The target is a CHAT domain-containing protein from Providencia. The site of interest lies along one of its helices and the neighboring loops, where hydrophobic side chains sit among lysines, arginines and asparagines.

Target sequence: MSSIIIKTHGEKGLLQMRDGTFAKVTNANCHALLADKIKGIKQSPSLIKLCSCHSAEGGRFSNAQVMANQLKLPVMGFYGITHENIVKAATGNKKAHPIFHPQENKLNAKISELGNRFIGNLLKIRIFITHPTLPEPFKY

The starting design is a 64-residue minibinder with three helices: QSDEEDEAELDRLIDEFEAEMEERYGGPSPDDADELLRLHDSLDVPDTPEGLREAYAEFKRRRQ

Structure prediction before any mutation:
């Protein structure tokens, strides 16, 4: 069984895409991030470690939960500011590095995505108005 | 098939709900999504696009 690390900048409800923009955690965007990581690999990973700041925050509305729903794969999320060496060492601790599993109920999964969008929309407005320092983009 | 059509319609619905929430309420809050989840569970609606429409319609009624 293999895990992969998807490394990108993030905020609650937002992930940085390859072009540098911060975008919603949609099916298309999640598949784009996965495809960039596994280009040419025939086997699907058994676990994704989402190396992105705040990716576990928000519980069922978190980036990690929504990504798990979109990709139908388990996704490990992280609290606060995280770094690749922390992510590489993480083994799935419920309190520190929770693993989010795809939700079976389609409505629950879509409501989770909607809640995630609500959080992201608030942060986009805040970033635009307050000019908060963003983490530097990670290279893919 | 039927599952693929449901997923596509659900995607259209959440786009519609987000746009309406921004227009009617000046932008949504995380509490709104949590309330919608609780309402969805309490109404015992079908796991279908029609079920999500029903839950959202009741959500709007309660906020009047």

Every structure and binding effect described here is computed, and none has been measured. Each variant is built on the best design so far, called the baseline, and compared with it. Changes always refer to binder residues.

## Variant 1: positions 15 and 30

For D15W/P30L, the predicted verdict is weaker binding. Helix 1 trades an acid for a large aromatic ring, and helix 2 trades a rigid proline for leucine. Neither this variant nor the starting design can be placed reliably on the target, so contacts cannot explain the difference.

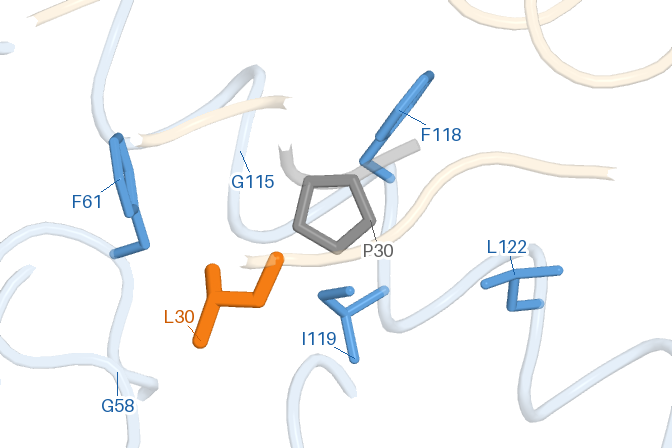
P30L is shown with the old side chain in gray, the new one in orange, and target residues including F61, F118 and I119 in blue. The close-ups each come from a single predicted structure, whose polar contacts are dashed; the text follows the consensus of the predictions, so the two can differ.

## Variant 2: positions 29 and 33

Modelling S29I/A33L suggests poorer binding. A small loop residue and a small helix 2 residue both become larger and greasier. Such side chains can help when they have somewhere to fit, but the binder still has no clear position on the target.

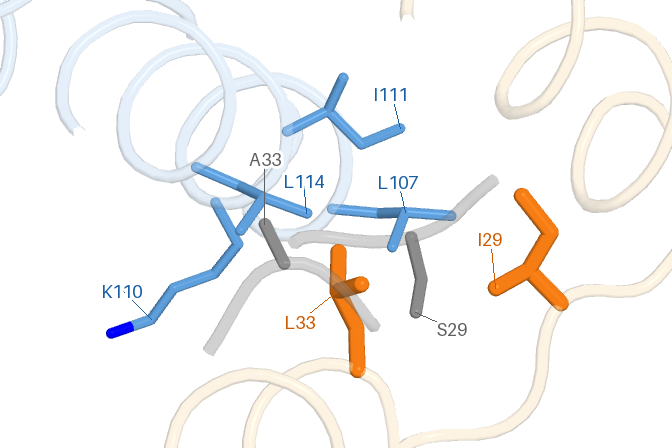
S29I/A33L appears near target L107, K110, I111 and L114, with the old binder overlaid on the new pose.

## Variant 3: positions 15 and 47

With D15N/D47N, the interaction is expected to weaken. Aspartates in helix 1 and a loop become amides, keeping their shape but losing their charge. Less negative charge may suit this basic site poorly, though there are no dependable contacts to confirm it.

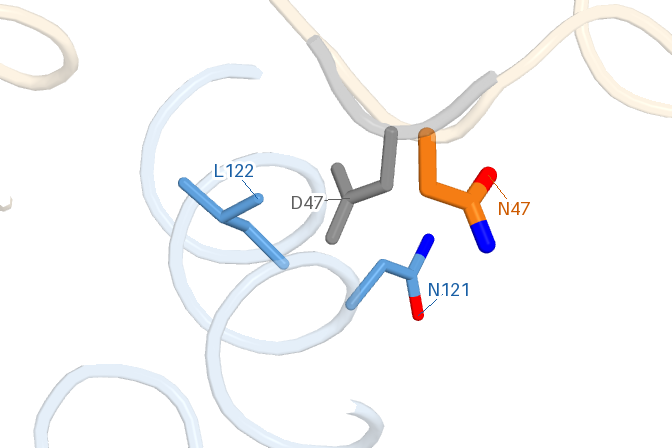
D47N is drawn with target N121 and L122, with the old binder superimposed on the new pose.

## Variant 4: positions 18 and 33

The computed verdict on E18W/A33W is that it destabilizes binding. Tryptophans replace a glutamate in helix 1 and an alanine in helix 2. They offer plenty of surface to bury, yet no well-defined complex emerges, and the cause of the decline stays open.

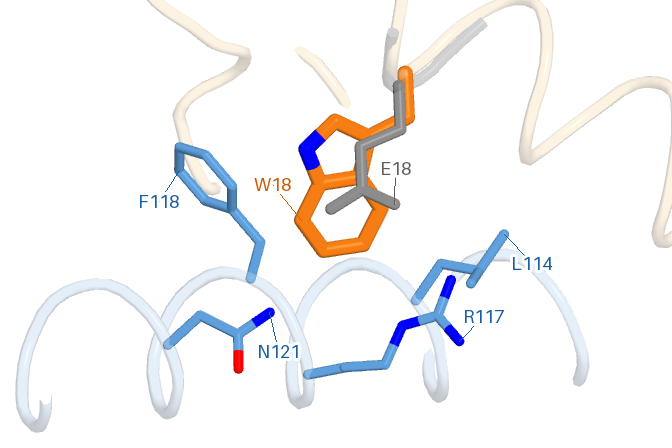
E18W is shown with target L114, R117, F118 and N121, with the old binder aligned to the new pose.

## Variant 5: positions 10 and 37

Evaluating L10Q/L37V points to poorer predicted binding. One leucine, in helix 1, turns polar, while another, in helix 2, becomes a shorter residue less suited to helices. Either could matter, but the placement is too uncertain to say. The starting design remains the baseline.

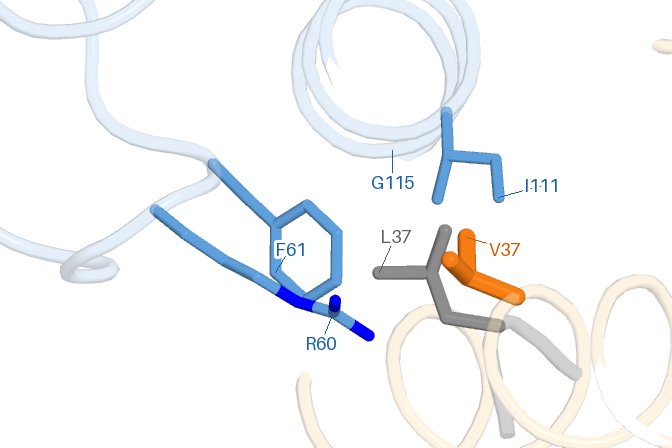
L37V appears with target R60, F61, I111 and G115, with the old binder overlaid on the new pose.

## Variant 6: positions 29 and 37

With S29T/L37R, the predicted interaction is greatly reinforced. The binder now takes up a definite position on the target. In helix 2, R37 lies against target L107 and I111 and hydrogen bonds to target N108. In the loop, T29 only grazes target F118.

Arginine has a long hydrocarbon stem and a polar tip, a plausible match for hydrophobic residues beside an asparagine. Its contacts are the more substantial, but the two changes arrive together and neither can claim the gain alone. Both enter the baseline.

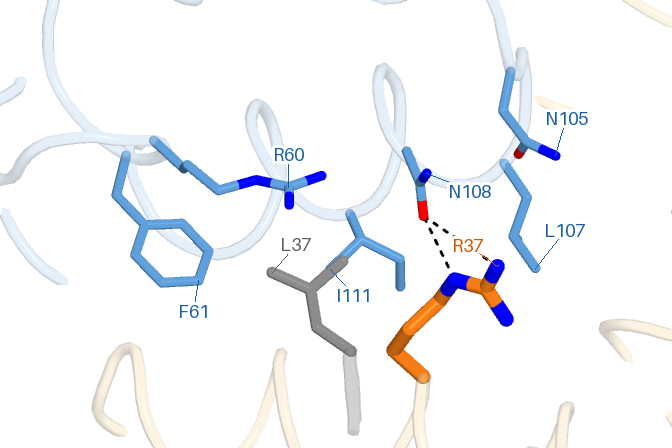
L37R is shown among target residues including L107, N108 and I111.

## Variant 7: positions 37 and 54

For R37E/E54A, the verdict is a large loss of predicted binding. The baseline's R37 has packing and a hydrogen bond at target L107, N108 and I111, whereas this variant has no reliable placement. E54, in helix 3, had no consistent target contact to lose. Suspicion therefore falls on E37, whose shorter chain would bring a negative charge close to hydrophobic surface.

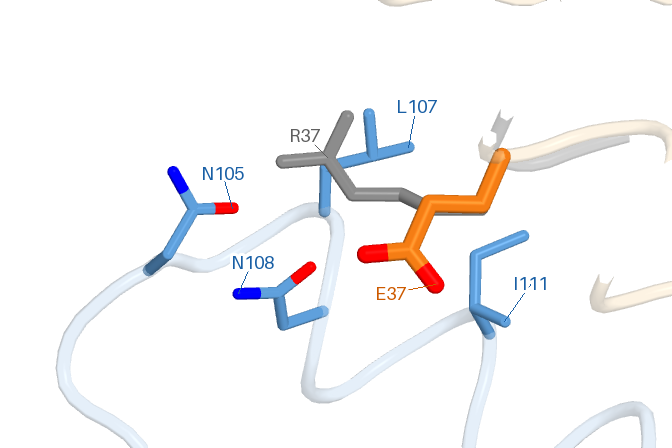
R37E is overlaid on the earlier pose beside target N105, L107, N108 and I111.

## Variant 8: positions 29 and 30

Modelling T29I/P30L suggests much poorer binding. In the baseline, T29 just brushes target F118, while P30 rests against target F61 and I119. After the changes, the complex is no longer well defined. Proline may both fit this patch and shape the start of helix 2. Both variants containing P30L have fared badly, although each carries a second change.

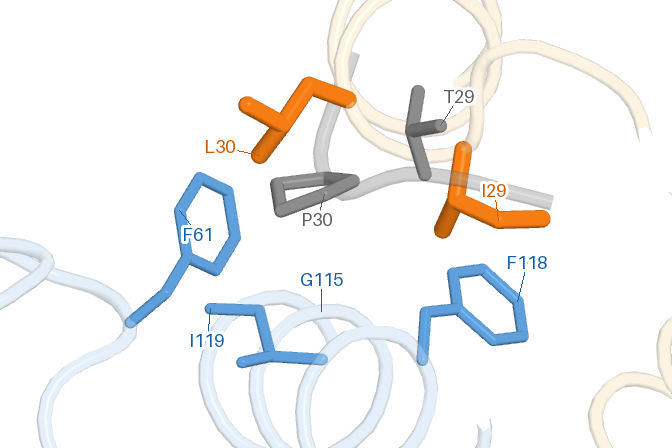
T29I/P30L is superimposed on the earlier pose near target F61, G115, F118 and I119.

## Variant 9: positions 11 and 37

With D11E/R37L, the computed interaction is severely undermined. The baseline's D11, in helix 1, forms a salt bridge with target K110 while sitting near the like charge of target E113. A longer acid could upset that balance, and leucine at 37 cannot make arginine's hydrogen bond to target N108. The variant has no trustworthy placement to help separate these explanations.

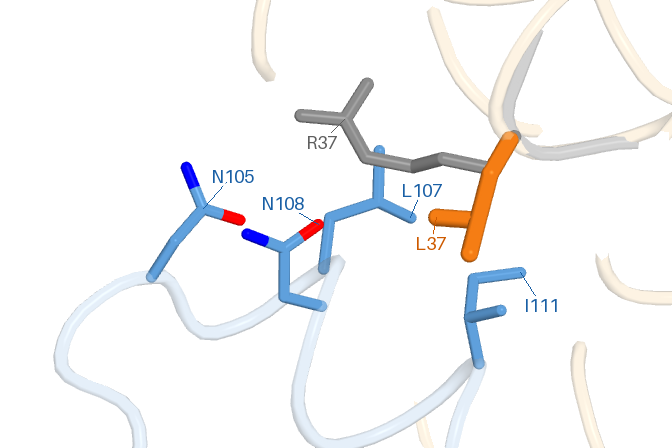
R37L is laid over the earlier pose with target N105, L107, N108 and I111.

## Variant 10: positions 37 and 40

The predicted verdict on R37L/H40K is stronger binding. L37 gives up arginine's hydrogen bond and its contact with target L107, and nestles against target R60, N108 and I111. One turn along helix 2, H40 had only leaned on target L107. K40 lies across target L107 and I111 and hydrogen bonds to target N105 and N108.

Elsewhere, binder D6 gains a salt bridge to target K106, and binder L10 and A33 gain packing against target L107 and F118, respectively. Binder E22 loses its packing against target N121.

Lysine seems to take over arginine's job of covering hydrophobic surface while reaching an asparagine. The contrast with variant 9 fits that reading, though the two also differ at position 11. This becomes the baseline, carrying T29, K40 and the original L37.

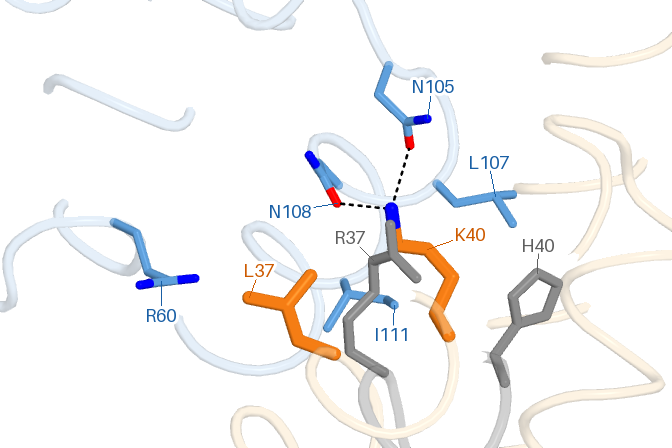
R37L/H40K is shown with target R60, N105, L107, N108 and I111.

## Variant 11: positions 37 and 47

Evaluating L37E/D47L points to far poorer predicted binding, and the binder loses its defined position. Glutamate puts a charge where L37 met target I111. In the baseline's loop, D47 hydrogen bonds to target N105 and to the backbone of target K106 and L107. Aspartate suits the exposed backbone amides at the start of a helix, and a leucine side chain cannot accept their hydrogen bonds. Either change could account for the damage.

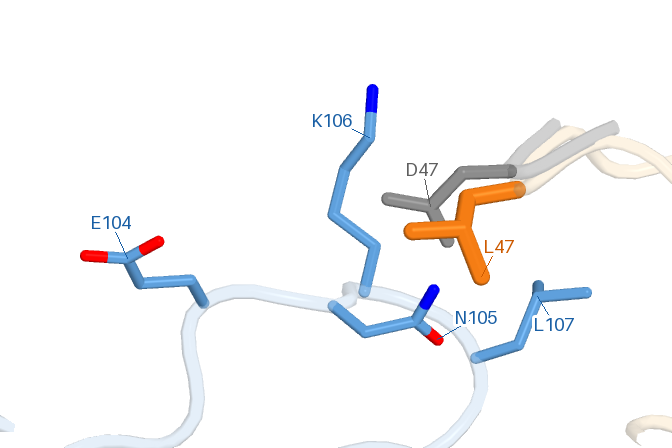
D47L is overlaid on the earlier pose next to target E104, N105, K106 and L107.

## Variant 12: positions 22 and 36

With E22S/L36K, the interaction is expected to weaken sharply. In the baseline, E22 of helix 1 only skims target N121, while L36 of helix 2 sits against target I111. No dependable arrangement survives the changes. The likelier cause is lysine bringing a charge into a hydrophobic contact.

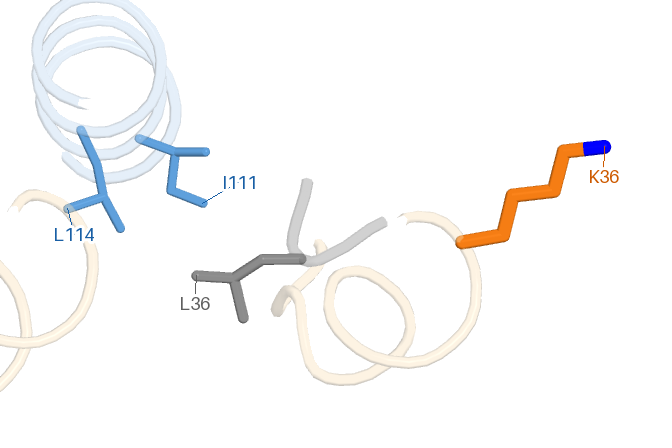
L36K is superimposed on the earlier pose beside target I111 and L114.

## Variant 13: positions 40 and 45

For K40F/V45L, the computed verdict is strongly destabilized binding. Phenylalanine cannot make K40's hydrogen bonds to target N105 and N108, and its rigid ring may fit poorly against target L107 and I111. Leucine also adds bulk in the loop, where V45 lightly touched target L107. Crowding is plausible, but the variant's placement is too uncertain to show it.

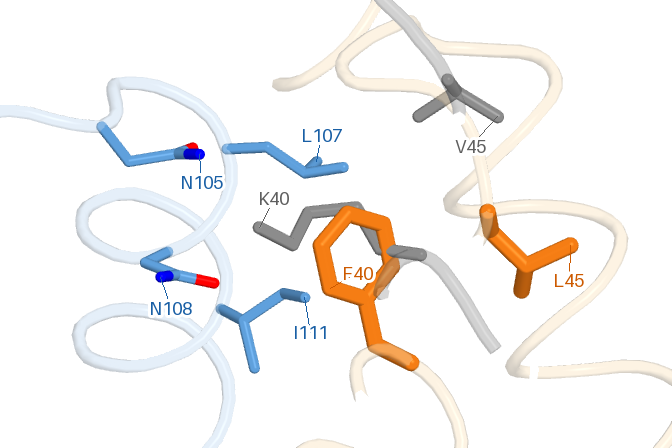
K40F/V45L is drawn with target N105, L107, N108 and I111.

## Variant 14: positions 22 and 40

Modelling E22H/K40I suggests essentially unchanged binding. I40 still rests on target L107 but lacks lysine's hydrogen bonds and its packing with target I111. Binder D47 also loses its hydrogen bond to target N105. In return, H22 turns a glancing contact with target N121 into a hydrogen bond, and binder L37 reaches target F61.

Gains may offset losses here, and K40's hydrogen bonds are evidently dispensable in this setting. The baseline keeps E22 and K40.

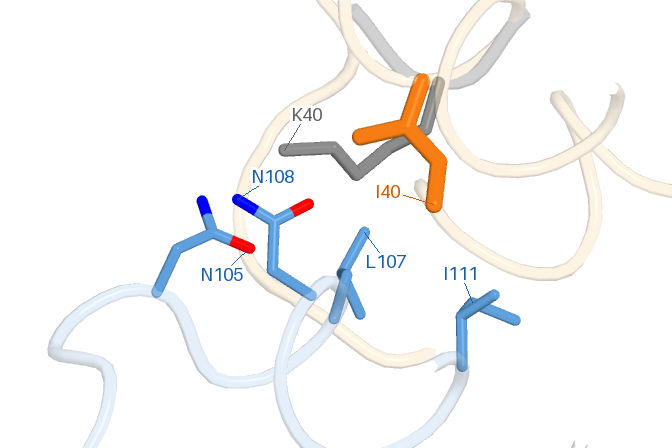
K40I appears alongside target N105, L107, N108 and I111.

## Variant 15: positions 10 and 22

With L10F/E22D, the predicted interaction is largely undisturbed. F10 lies against target K106, L107 and K110, just as leucine did, so there appears to be room for a ring. The shorter D22 loses the faint contact with target N121, and the salt bridge from binder D6 to target K106 disappears at no clear net cost. Neither change is carried forward.

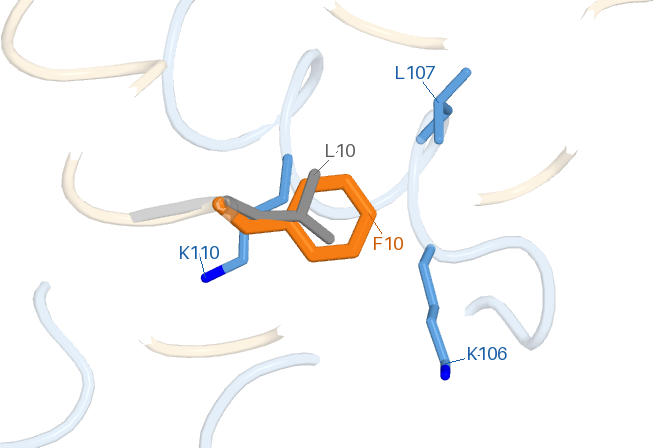
L10F is shown with target K106, L107 and K110.

## Variant 16: positions 22 and 36

The verdict on E22Q/L36Y is much weaker predicted binding, with no reliable placement on the target. E22 had minimal contact with target N121, and its position has already tolerated histidine and aspartate. That points toward position 36, where tyrosine may be too bulky or too polar for leucine's place against target I111.

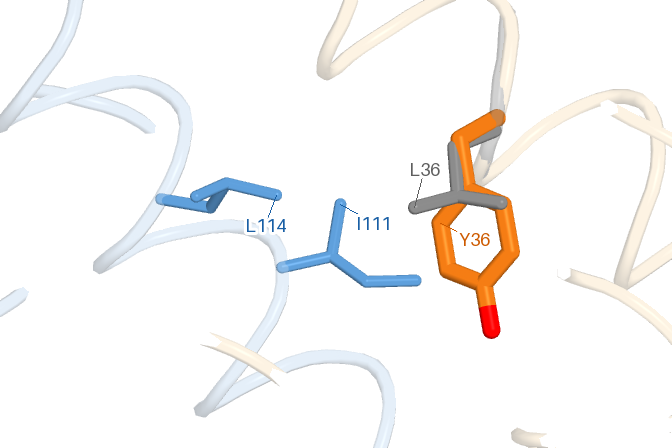
L36Y is laid over the earlier pose near target I111 and L114.

## Variant 17: positions 14 and 45

Modelling I14W/V45S suggests far poorer binding. In helix 1, I14 fitted among target K110, E113 and R117. W14 instead meets target L114, G115 and F118, and the binder shifts. S45 loses valine's light touch on target L107.

Binder D6, E7 and L10 find new packing, but the salt bridges from D3 and D6 to target K106 and from E7 to target K110 all break. The large ring probably pushes helix 1 out of register, a reminder that new hydrophobic contacts need not improve the overall fit.

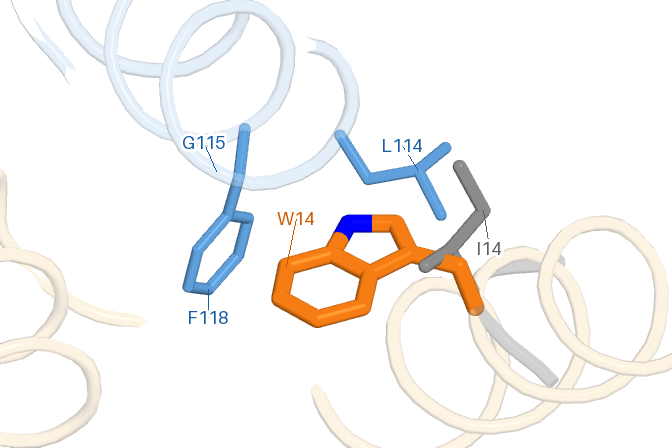
I14W is drawn with target L114, G115 and F118, with the old binder aligned to the new pose.

## Variant 18: positions 3 and 40

With D3Q/K40T, the computed interaction stays about the same. Q3, in helix 1, only brushes target K106, where aspartate made a salt bridge. T40 lacks lysine's hydrogen bonds and just reaches target L107, N108 and I111. Binder D6 loses its bridge to target K106, and binder D47 its hydrogen bond to target N105.

D47, however, gains a salt bridge and a backbone hydrogen bond with target K106, which may compensate. The baseline is retained.

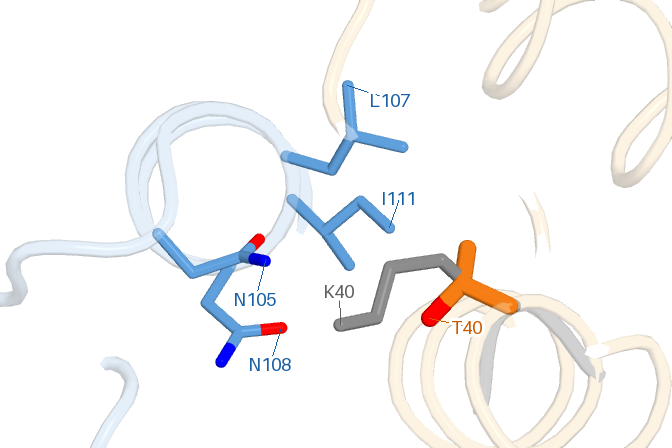
K40T is shown beside target N105, L107, N108 and I111.

## What the target wants

The best design is variant 10, which differs from the start by S29T/H40K. It is predicted to bind far better, with a confidently modelled interface.

Final sequence: QSDEEDEAELDRLIDEFEAEMEERYGGPTPDDADELLRLKDSLDVPDTPEGLREAYAEFKRRRQ

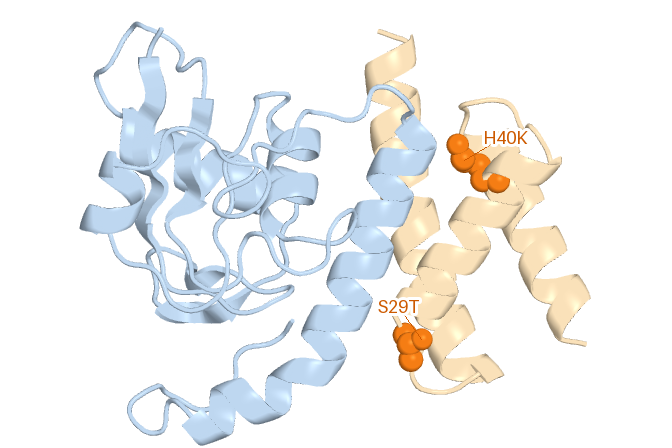
The whole final complex shows the target in pale blue, the binder in pale orange, and the S29T/H40K side chains as orange spheres.

The predictions favor a binder that covers the target helix's hydrophobic face with closely fitting side chains. Binder L10, L36, L37 and L52 gather around target L107 and I111, while binder M21, P28, P30 and A33 cover the patch formed by target F61, F118 and I119. Position 10 accepts leucine or phenylalanine, but I14, P30, A33 and L36 look best left alone.

Around that core, they favor acids facing the target's basic residues. Binder E7 and D11 pair with target K110, binder D15 and E18 with target R117, and E18 also with target K24. Binder D47 holds the backbone at the start of the target helix. The salt bridges from binder D3 and D6 seem more negotiable, as does the residue at position 22.

Near target N108, both improvements include a long, positively charged side chain, at binder position 37 or 40, that packs with its stem and hydrogen bonds with its tip. Isoleucine and threonine at 40 fare about as well as lysine when contacts are gained elsewhere.

Because the changes came in pairs, these preferences remain inferences. With that caution, the predictions favor avoiding glutamate at binder position 37, lysine or tyrosine at 36, tryptophan at 14, phenylalanine at 40, and the loss of P30 or D47.